# Substitutions in an antibody Fv against a 2Fe-2S ferredoxin-type protein

The starting design was an antibody Fv modelled against a 2Fe-2S ferredoxin-type domain-containing protein from Bdellovibrionota.

Target sequence: MPSVSISLNPDKPEEIQELEVELNQTIFDECEQKGIKLPHGCLAGSCGSCRIEVIEGSELLKPPSLIEQNTIDALKEEMIERYGEEFITGKEIRLSCRTRLINDGNVSFRPIK

Starting design: VH: QVQLVQSGAEVKKPGSSVKVSCKASGGSISEDLISWVRQAPGQGLEWMGWIIPIIGLTNYAQKFQGRVIITADESSNTAYMELNSLKSEDTAVYYCAKMRDDDDDDPDDDGGDVLDIWGQGTMVTVSS VL: DIVLTQTPLSLPVSLGDQASISCRSSQSLLYYGGYNYLHWYLQKPGQSPKLLIYKASNRYSGVPDRFSGSGSGTDFTLKISRVEAEDLGVYFCSQYLEDLRATFGAGTKLELK

This is the structural model for those sequences.
């Protein structure tokens, strides 16, 4: 059964919430169904509020659409300007509102503020 | 189904500007991509630029950089393309087109990243 | 920019003929996930372009099965198994793989002999 592992609290990274998910549903929608609140693009001009860092299992995810990829690239440029390149170095950034698990297995991730 | 309706034909003088509107109905454009493409009479299609309205991200073809401004107003569900410093070579039909996002509820998600819905076109004639 | 070269530029046919149109890309259009991001449009006189085939081989909704697309990497083909009067017009290939920056082939005019 496909699943996700979520690190919601950066101060307590060992606190992991696990969730069984349906394939081909967005991570955001599956979390919403289980009452797990993820950041999302409800704020004007901030679609990237649903940002997550994929920690493991990236190969199980549908590759980003071209729209998602261009959005991610713009968000990375903004984060580099504000926080420096080190802030995003080595991180795989996705948008939970557009990211789908398409292969059986576990994906671990955490929200980015 | 989403539909795109563009503003009417315009006749402009060289050196002036034109602003073409593209209003969507049957769905929001905010998380989609709206692309602008023109076609001079008897010619092929030429991409001008796009906008992703929710984040205001734009990308312009190099040929039009500095002359084109693409905007969107989410409250009216309308995208705009403004072309400045018009020349006779800018006489064309101007189209807006919407890129389908794979985030809709269609489980056959290989249909994303495709310009599938096009406006009817707006003829802009630039003459002295 | 990715250049798309269409051949032929004019294709005279009789109704019922098979037609074949080629599009060659200056760069590979294969994207992550294994799809080739080459699309085909038909533009009839006085109309906007209409999507026929997306991602090389997928028929868009409402497109008759006499249309088929094939190809991979840099070489793509649109075939019409039996040309009907409603198929006459100009066919464009298109791609927008890099940064969603679109380019178009010059067009192939399908017309009666």
């Amino acid at each position: 059964m496909p699943s996700v592992s979520i690190s919601l609290n950066p101060d307590k990274p060992e606190e992991i919430q696990e969730l069984e998910v349906e394939l081909n549903q967005t991570i955001f929608d599956e979390c919403e169904q289980k009452g797990i609140k993820l950041p999302h693009g409800c704020l004007a001009g901030s679609c990237g509020s649903c940002r997550i860092e994929v920690i493991e299992g990236s190969e199980l995810l549908k590759p980003p659409s071209l729209i998602e990829q261009n959005t991610i690239d713009a968000l990375k440029e903004e984060m580099i300007e504000r926080y420096g390149e080190e802030f995003i170095t080595g991180k795989e950034i996705r948008l939970s509102c557009r990211t789908r698990l398409i292969n059986d297995g576990n994906v671990s991730f955490r929200p980015i503020k | 189904q989403v539909q795109l309706v563009q503003s009417g034909a315009e006749v402009k003088k060289p050196g002036s500007s034109v602003k073409v509107s593209c209003k969507a109905s049957g769905g929001s454009i905010s998380e989609d991509l709206i692309s602008w493409v023109r076609q001079a009479p008897g010619q092929g299609l030429e991409w001008m630029g796009w906008i992703i309205p929710i984040i205001g991200l734009t990308n312009y073809a190099q040929k039009f950089q500095g002359r084109v401004i693409i905007t969107a107003d989410e409250s009216s569900n309308t995208a705009y393309m403004e072309l400045n410093s018009l020349k006779s070579e800018d006489t064309a039909v101007y189209y807006c087109a919407k890129m389908r996002d794979d985030d809709d509820d269609d489980p056959d998600d290989d249909g994303g990243d495709v310009l599938d819905i096009w406006g009817q076109g707006t003829m802009v004639t630039v003459s002295s | 920019d990715i250049v798309l070269t269409q051949t032929p530029l004019s294709l005279p046919v009789s109704l019922g003929d098979q037609a074949s149109i080629s599009c060659r890309s200056s760069q590979s259009l294969l994207y992550y996930g294994g799809y080739n991001y080459l699309h085909w449009y038909l533009q009839k006189p006085g109309q906007s372009p209409k999507l026929l085939i997306y991602k090389a081989s997928n028929r868009y909704s409402g497109v008759p099965d006499r249309f088929s697309g094939s190809g991979s990497g840099t070489d793509f083909t649109l075939k019409i198994s039996r040309v009907e009067a409603e198929d006459l017009g100009v066919y464009f290939c298109s791609q927008y793989l890099e940064d969603l920056r679109a380019t178009f082939g010059a067009g192939t005019k399908l017309e009666l002999k």

Binder residues are marked HC (heavy chain) or LC (light chain), and unmarked residues belong to the target. Numbering is sequential along each chain. All structures and outcomes are computed predictions, and none was tested by experiment.

The Fv sat across a target helix. LC Y31, LC Y37, LC L97 and LC L100 surrounded L66, HC L33 and HC M99 met I67, and HC W50 lay against N70. HC D113 hydrogen-bonded to the backbone of L66 and I67, while other acidic HC residues formed salt bridges with K62, R98 and R100 in the target's loops.

## Variant 1

HC E31->D, HC D104->E and LC G33->S left the predicted hold on the target about as it was. The shorter HC D31 exchanged a salt bridge with R98 for a backbone hydrogen bond, HC E104 lost a marginal contact with R100, and LC S33 settled against P63. Small gains and losses may have cancelled. The starting design remained the running best.

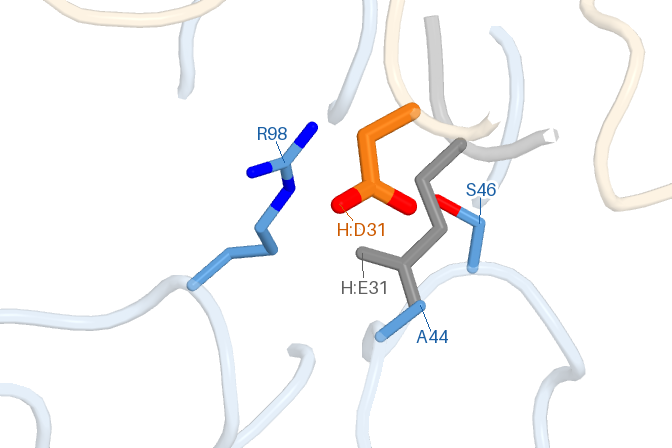
HC E31->D near A44, S46 and R98, with the old side chain gray, the new one orange and target residues blue. Dashes in these pictures mark polar contacts in a single prediction; some don't hold up in repeat predictions, and the text doesn't count them.

## Variant 2

HC L33->A, HC D113->Y and LC L97->Y sent predicted binding far below the running best. The original residues had all met L66 or I67, but the variant could not be placed reliably, so its contacts were unknown. Losing the backbone hydrogen bonds of HC D113 was one possible cause.

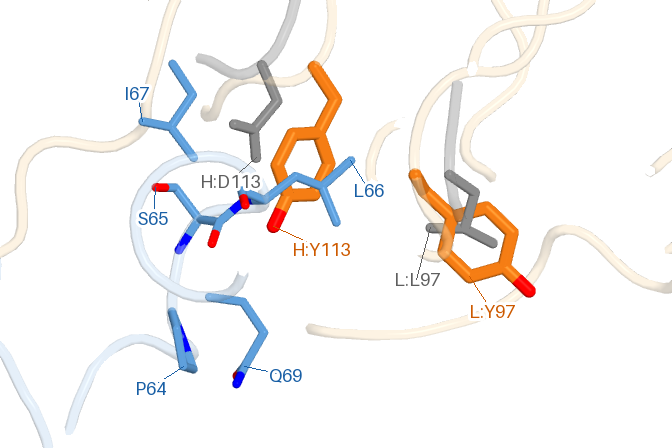
HC D113->Y and LC L97->Y laid onto the earlier design's pose, near S65, L66 and I67.

## Variant 3

Swapped into the running best, LC L97->F impaired modelled binding. Leucine in this CDR-L3 position had rested against L66, whereas phenylalanine only grazed it. Both are hydrophobic, so the flat, rigid ring was probably a poorer match in shape.

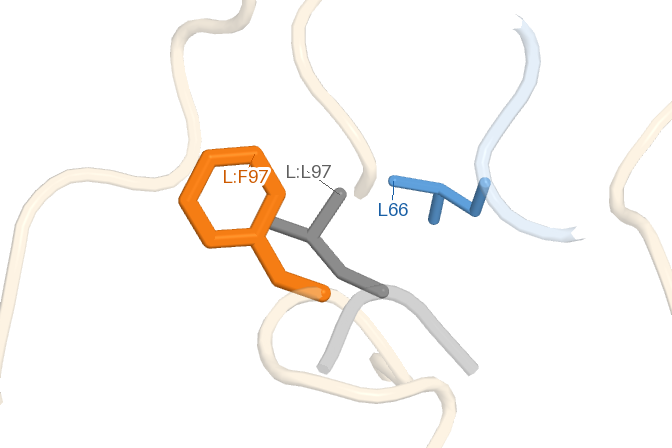
LC L97->F beside L66.

## Variant 4

With LC L100->G in place, predicted binding was weaker than for the running best. This CDR-L3 leucine had covered L66, I67 and N70, and glycine kept none of those contacts. HC M99 reached L66, but LC L97 left it and HC D113 lost its hydrogen bond to I67. The leucine apparently both buried the helix surface and steadied its neighbours.

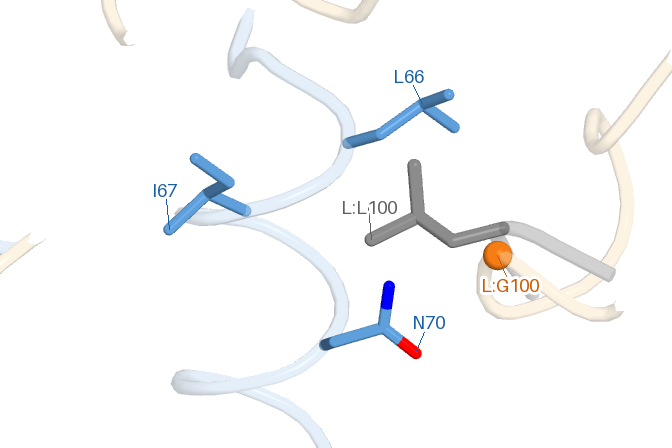
LC L100->G beside L66, I67 and N70.

## Variant 5

Under HC P107->T, the computed interface became neither stronger nor weaker, and the substitution was not kept. The CDR-H3 proline had only brushed N24, and threonine made no lasting contact, so there seemed little to lose in this design.

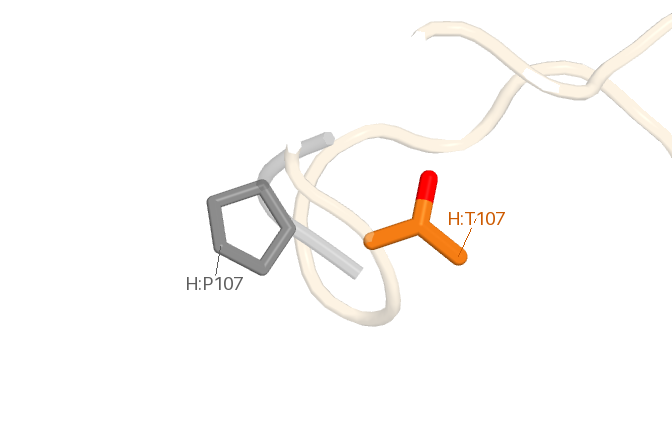
HC P107->T, with the old binder laid onto the new pose and no target residue close enough to draw.

## Variant 6

With LC Y32->M, LC G33->Q and LC L100->Y, the Fv was expected to bind far worse than the running best. LC Y32 had lain against P63, with LC G33 nearby, and LC L100 against the helix. No dependable pose emerged. Tyrosine may have crowded the helix, although the CDR-L1 substitutions could also have contributed.

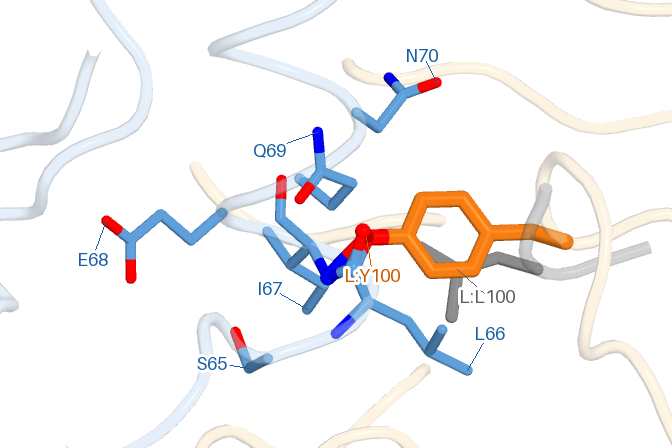
LC L100->Y beside target residues S65 to N70.

## Variant 7

HC L33->G, HC I55->V and HC D109->E left the predicted hold much looser than in the running best. HC L33 had contacted I67, HC I55 had met C47 and T71, and HC D109 had skimmed K62. The new arrangement was uncertain, but trimming both hydrophobic side chains plausibly removed useful packing.

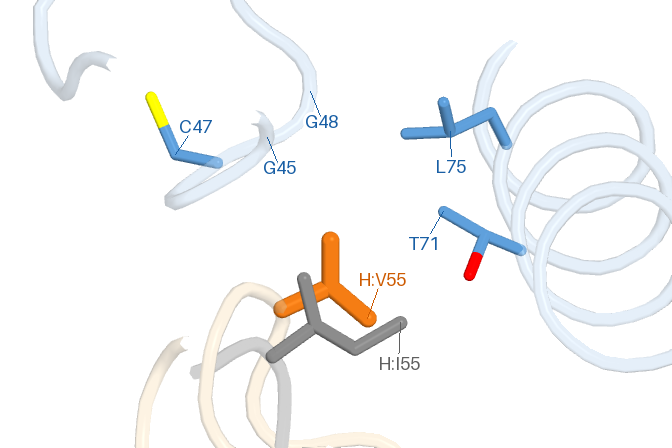
HC I55->V near C47, T71 and L75.

## Variant 8

LC Y32->F and LC L100->F brought computed binding sharply down from the running best, with no trustworthy pose. The first removed only a hydroxyl from the ring at P63, while the second put a ring where leucine had fitted against L66, I67 and N70. The added bulk seemed the likelier cause, but it was not isolated.

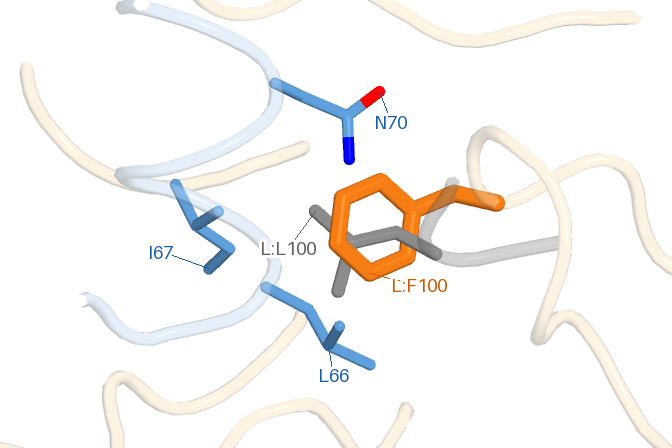
LC L100->F beside L66, I67 and N70.

## Variant 9

Introduced together, HC L57->K and LC Y32->K boosted predicted binding, and this variant became the running best. The lysines, in CDR-H2 and CDR-L1, lay against A74 and P63 just as their predecessors had, so the contacts did not explain the gain. Positive charge may have suited nearby acidic residues such as D73.

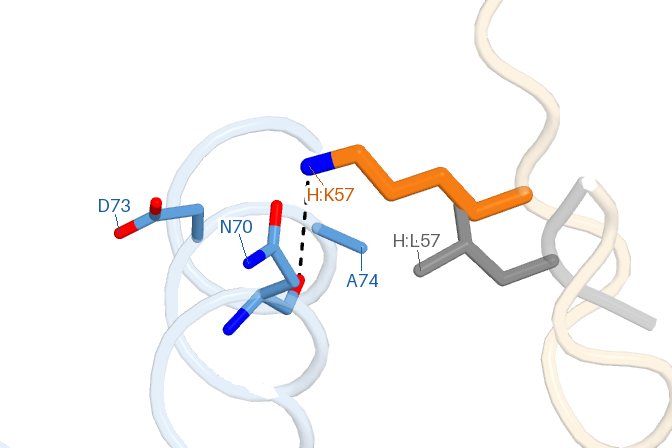
HC L57->K near N70, D73 and A74.

## Variant 10

With HC D113->Q, LC Y96->D and LC L100->F in place, modelled binding was far weaker than for the running best. HC D113 and LC L100 had gripped the helix, while LC Y96 had hardly reached L66. The variant had no well-defined placement. Losing the backbone-binding carboxylate, adding charge near L66 and enlarging the leucine could each have hurt.

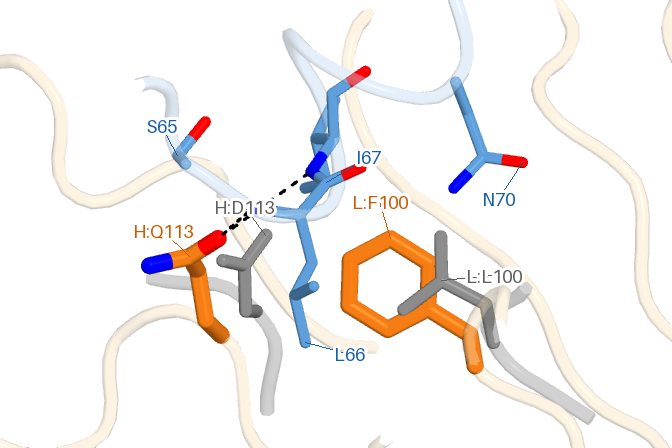
HC D113->Q and LC L100->F near S65, L66, I67 and N70.

## Variant 11

Under HC D103->N, HC D104->T and LC E98->K, the predicted interface became stronger, and all three were carried forward. In the previous running best, HC D103 only grazed R100; asparagine hydrogen-bonded to it and lay against R98. HC T104 retained a backbone hydrogen bond to R100, and LC position 98 made no stable contact before or after.

Elsewhere, HC E31 gained A44, and LC K32 gained P64 and a hydrogen bond to Q69, while HC I55, HC K57 and HC M99 left T71, A74 and I67, respectively. Removing charge from the very acidic CDR-H3 may have eased repulsion within that loop, but no single substitution could be credited.

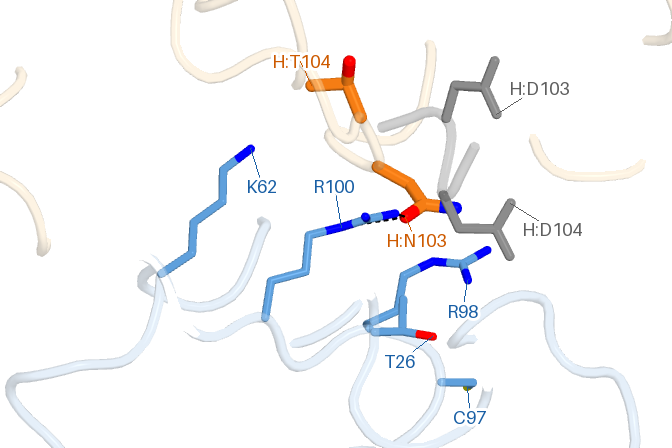
HC D103->N and HC D104->T near K62, R98 and R100.

## Variant 12

With HC I52->L, the Fv was expected to bind better, and it became the running best. Isoleucine in this CDR-H2 position had barely reached S46 and I67, whereas leucine packed against I67. Moving the branch one carbon outward probably let the same hydrophobic volume fit the helix more closely.

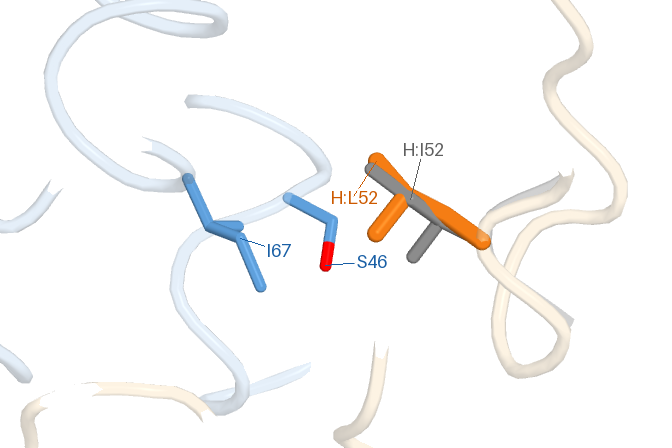
HC I52->L beside S46 and I67.

## Variant 13

HC D113->N left the modelled hold far looser than in the running best. Asparagine still touched L66 but lost S65 and the hydrogen bond to the L66 backbone. HC L52, HC I54 and HC I55 also lost contacts, although HC K57, HC M99 and HC N103 gained others. Backbone NH groups at the start of a helix favor a negatively charged acceptor, which may explain why a neutral amide of similar size could not stand in.

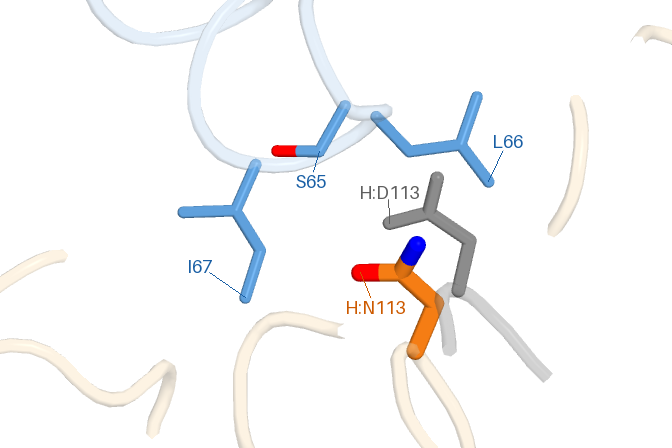
HC D113->N beside S65, L66 and I67.

## Variant 14

HC N103->V and HC P107->N took predicted binding down from the running best. Valine stayed against R98 and made a backbone hydrogen bond to R100, but had no polar side chain to offer. HC P107 had by now come to rest on N24, a contact asparagine lost. HC T104 also released R100, and HC D102 left S65, suggesting that either substitution, or both, disturbed CDR-H3.

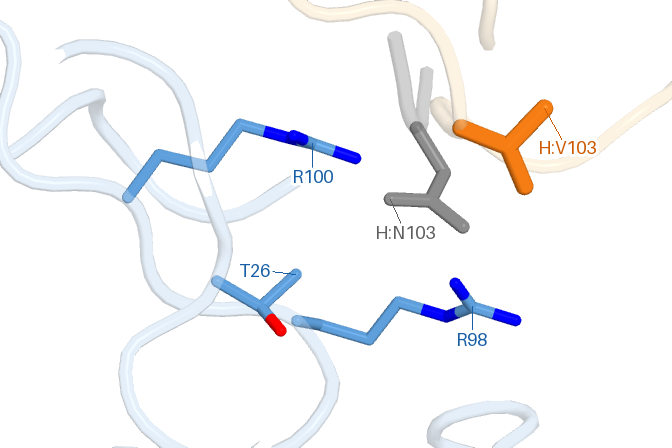
HC N103->V near T26, R98 and R100.

## Variant 15

Placed in the running best, LC Y96->D and LC L100->S impaired computed binding. LC position 96 stayed at the fringe of L66. Serine hydrogen-bonded to N70 but gave up leucine's cover of L66 and I67, and among other shifts HC K57 traded its N70 hydrogen bond for a salt bridge with E77. The new polar contacts apparently did not repay the lost burial.

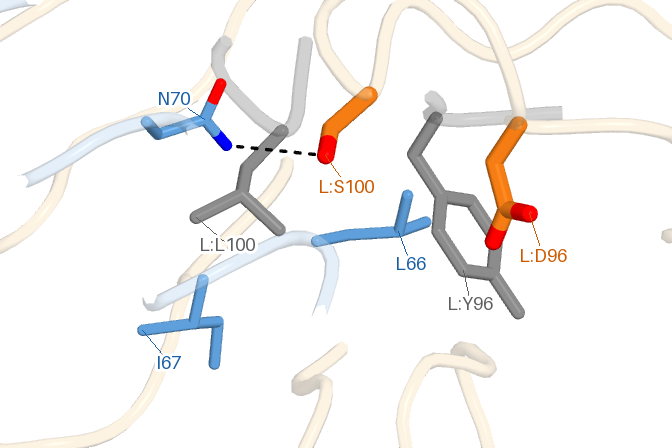
LC L100->S and LC Y96->D near L66, I67 and N70.

## Variant 16

With HC P107->E in place, predicted binding was weaker than for the running best. Glutamate kept proline's contact with N24 and added a hydrogen bond, but HC D102 lost S65. Since threonine had been tolerated in the starting design, the cost may have come from extra charge in an acidic loop, or from proline mattering more once it lay against N24.

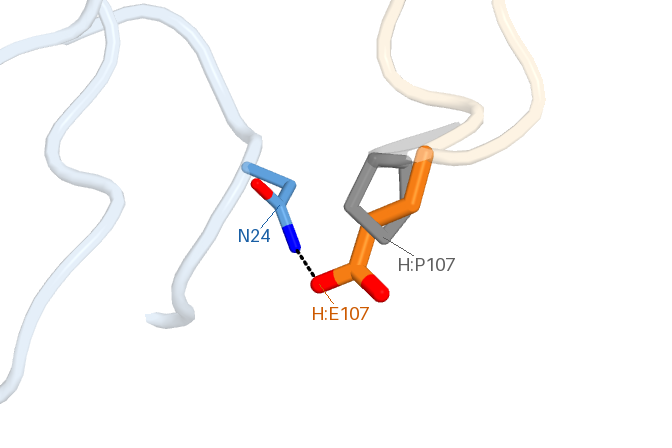
HC P107->E beside N24.

## Variant 17

Under LC Y31->L, LC G33->Q and LC L100->A, the modelled interface became much weaker than in the running best. LC L31 lost tyrosine's hydrogen bond to the P64 backbone and its contact with L66, and LC A100 only brushed N70. LC Q33 gained packing against P63, and several HC contacts rearranged. Removing so much LC packing from L66 probably outweighed any gains.

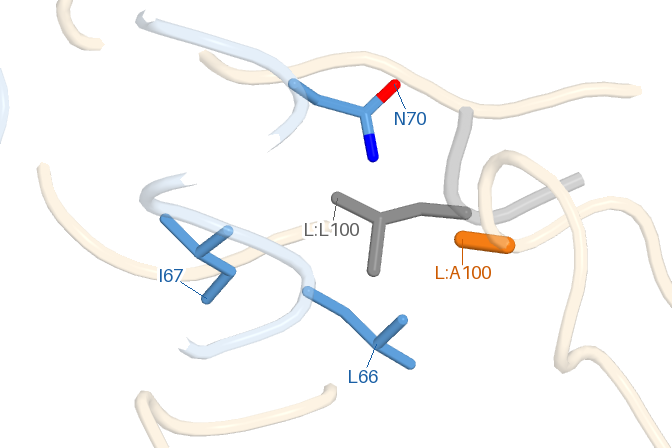
LC L100->A beside L66, I67 and N70.

## The final design

Variant 12 was the overall best, predicted to bind far better than the start and with a confidently modelled interface. It carried HC I52->L, HC L57->K, HC D103->N, HC D104->T, LC Y32->K and LC E98->K.

Final sequence: VH: QVQLVQSGAEVKKPGSSVKVSCKASGGSISEDLISWVRQAPGQGLEWMGWILPIIGKTNYAQKFQGRVIITADESSNTAYMELNSLKSEDTAVYYCAKMRDDNTDDPDDDGGDVLDIWGQGTMVTVSS VL: DIVLTQTPLSLPVSLGDQASISCRSSQSLLYKGGYNYLHWYLQKPGQSPKLLIYKASNRYSGVPDRFSGSGSGTDFTLKISRVEAEDLGVYFCSQYLKDLRATFGAGTKLELK

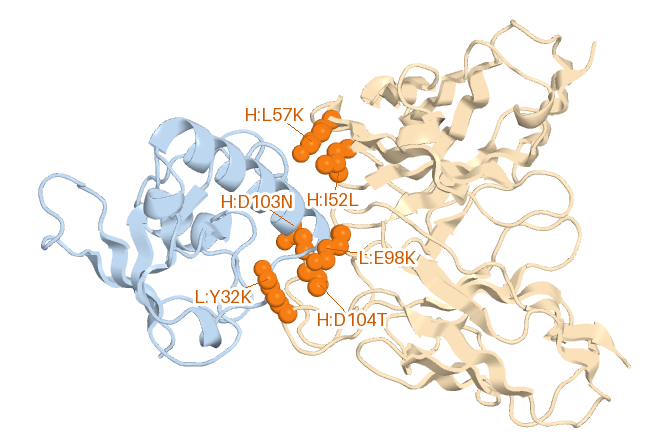
The whole final complex, with the target pale blue, the binder pale orange and side chains that differ from the start as orange spheres.

## What this target wants from a binder

The predictions favored a close fit around L66 and I67. Single substitutions supported aspartate at HC 113 to bind the helix backbone, and leucine at HC 52 and LC 100 to cover its hydrophobic face. Leucine also outperformed phenylalanine at LC 97. Tyrosine at LC 31 supplied both packing and a backbone hydrogen bond, although it was never changed alone.

Around this core, the predictions favored a less acidic binder that kept its salt bridges, from HC E31 and HC D101 to R98 and from HC D102 to K62. Lysines at HC 57 and LC 32 reached N70 and Q69, and neutral polar residues at HC 103 and HC 104 met R100, with benefits seen only in combination. Proline at HC 107 was preferred once it lay against N24.

The changes to avoid, on these predictions, were neutralizing HC D113, shrinking LC L100, putting aromatic rings in place of the CDR-L3 leucines, and adding an acid at HC 107.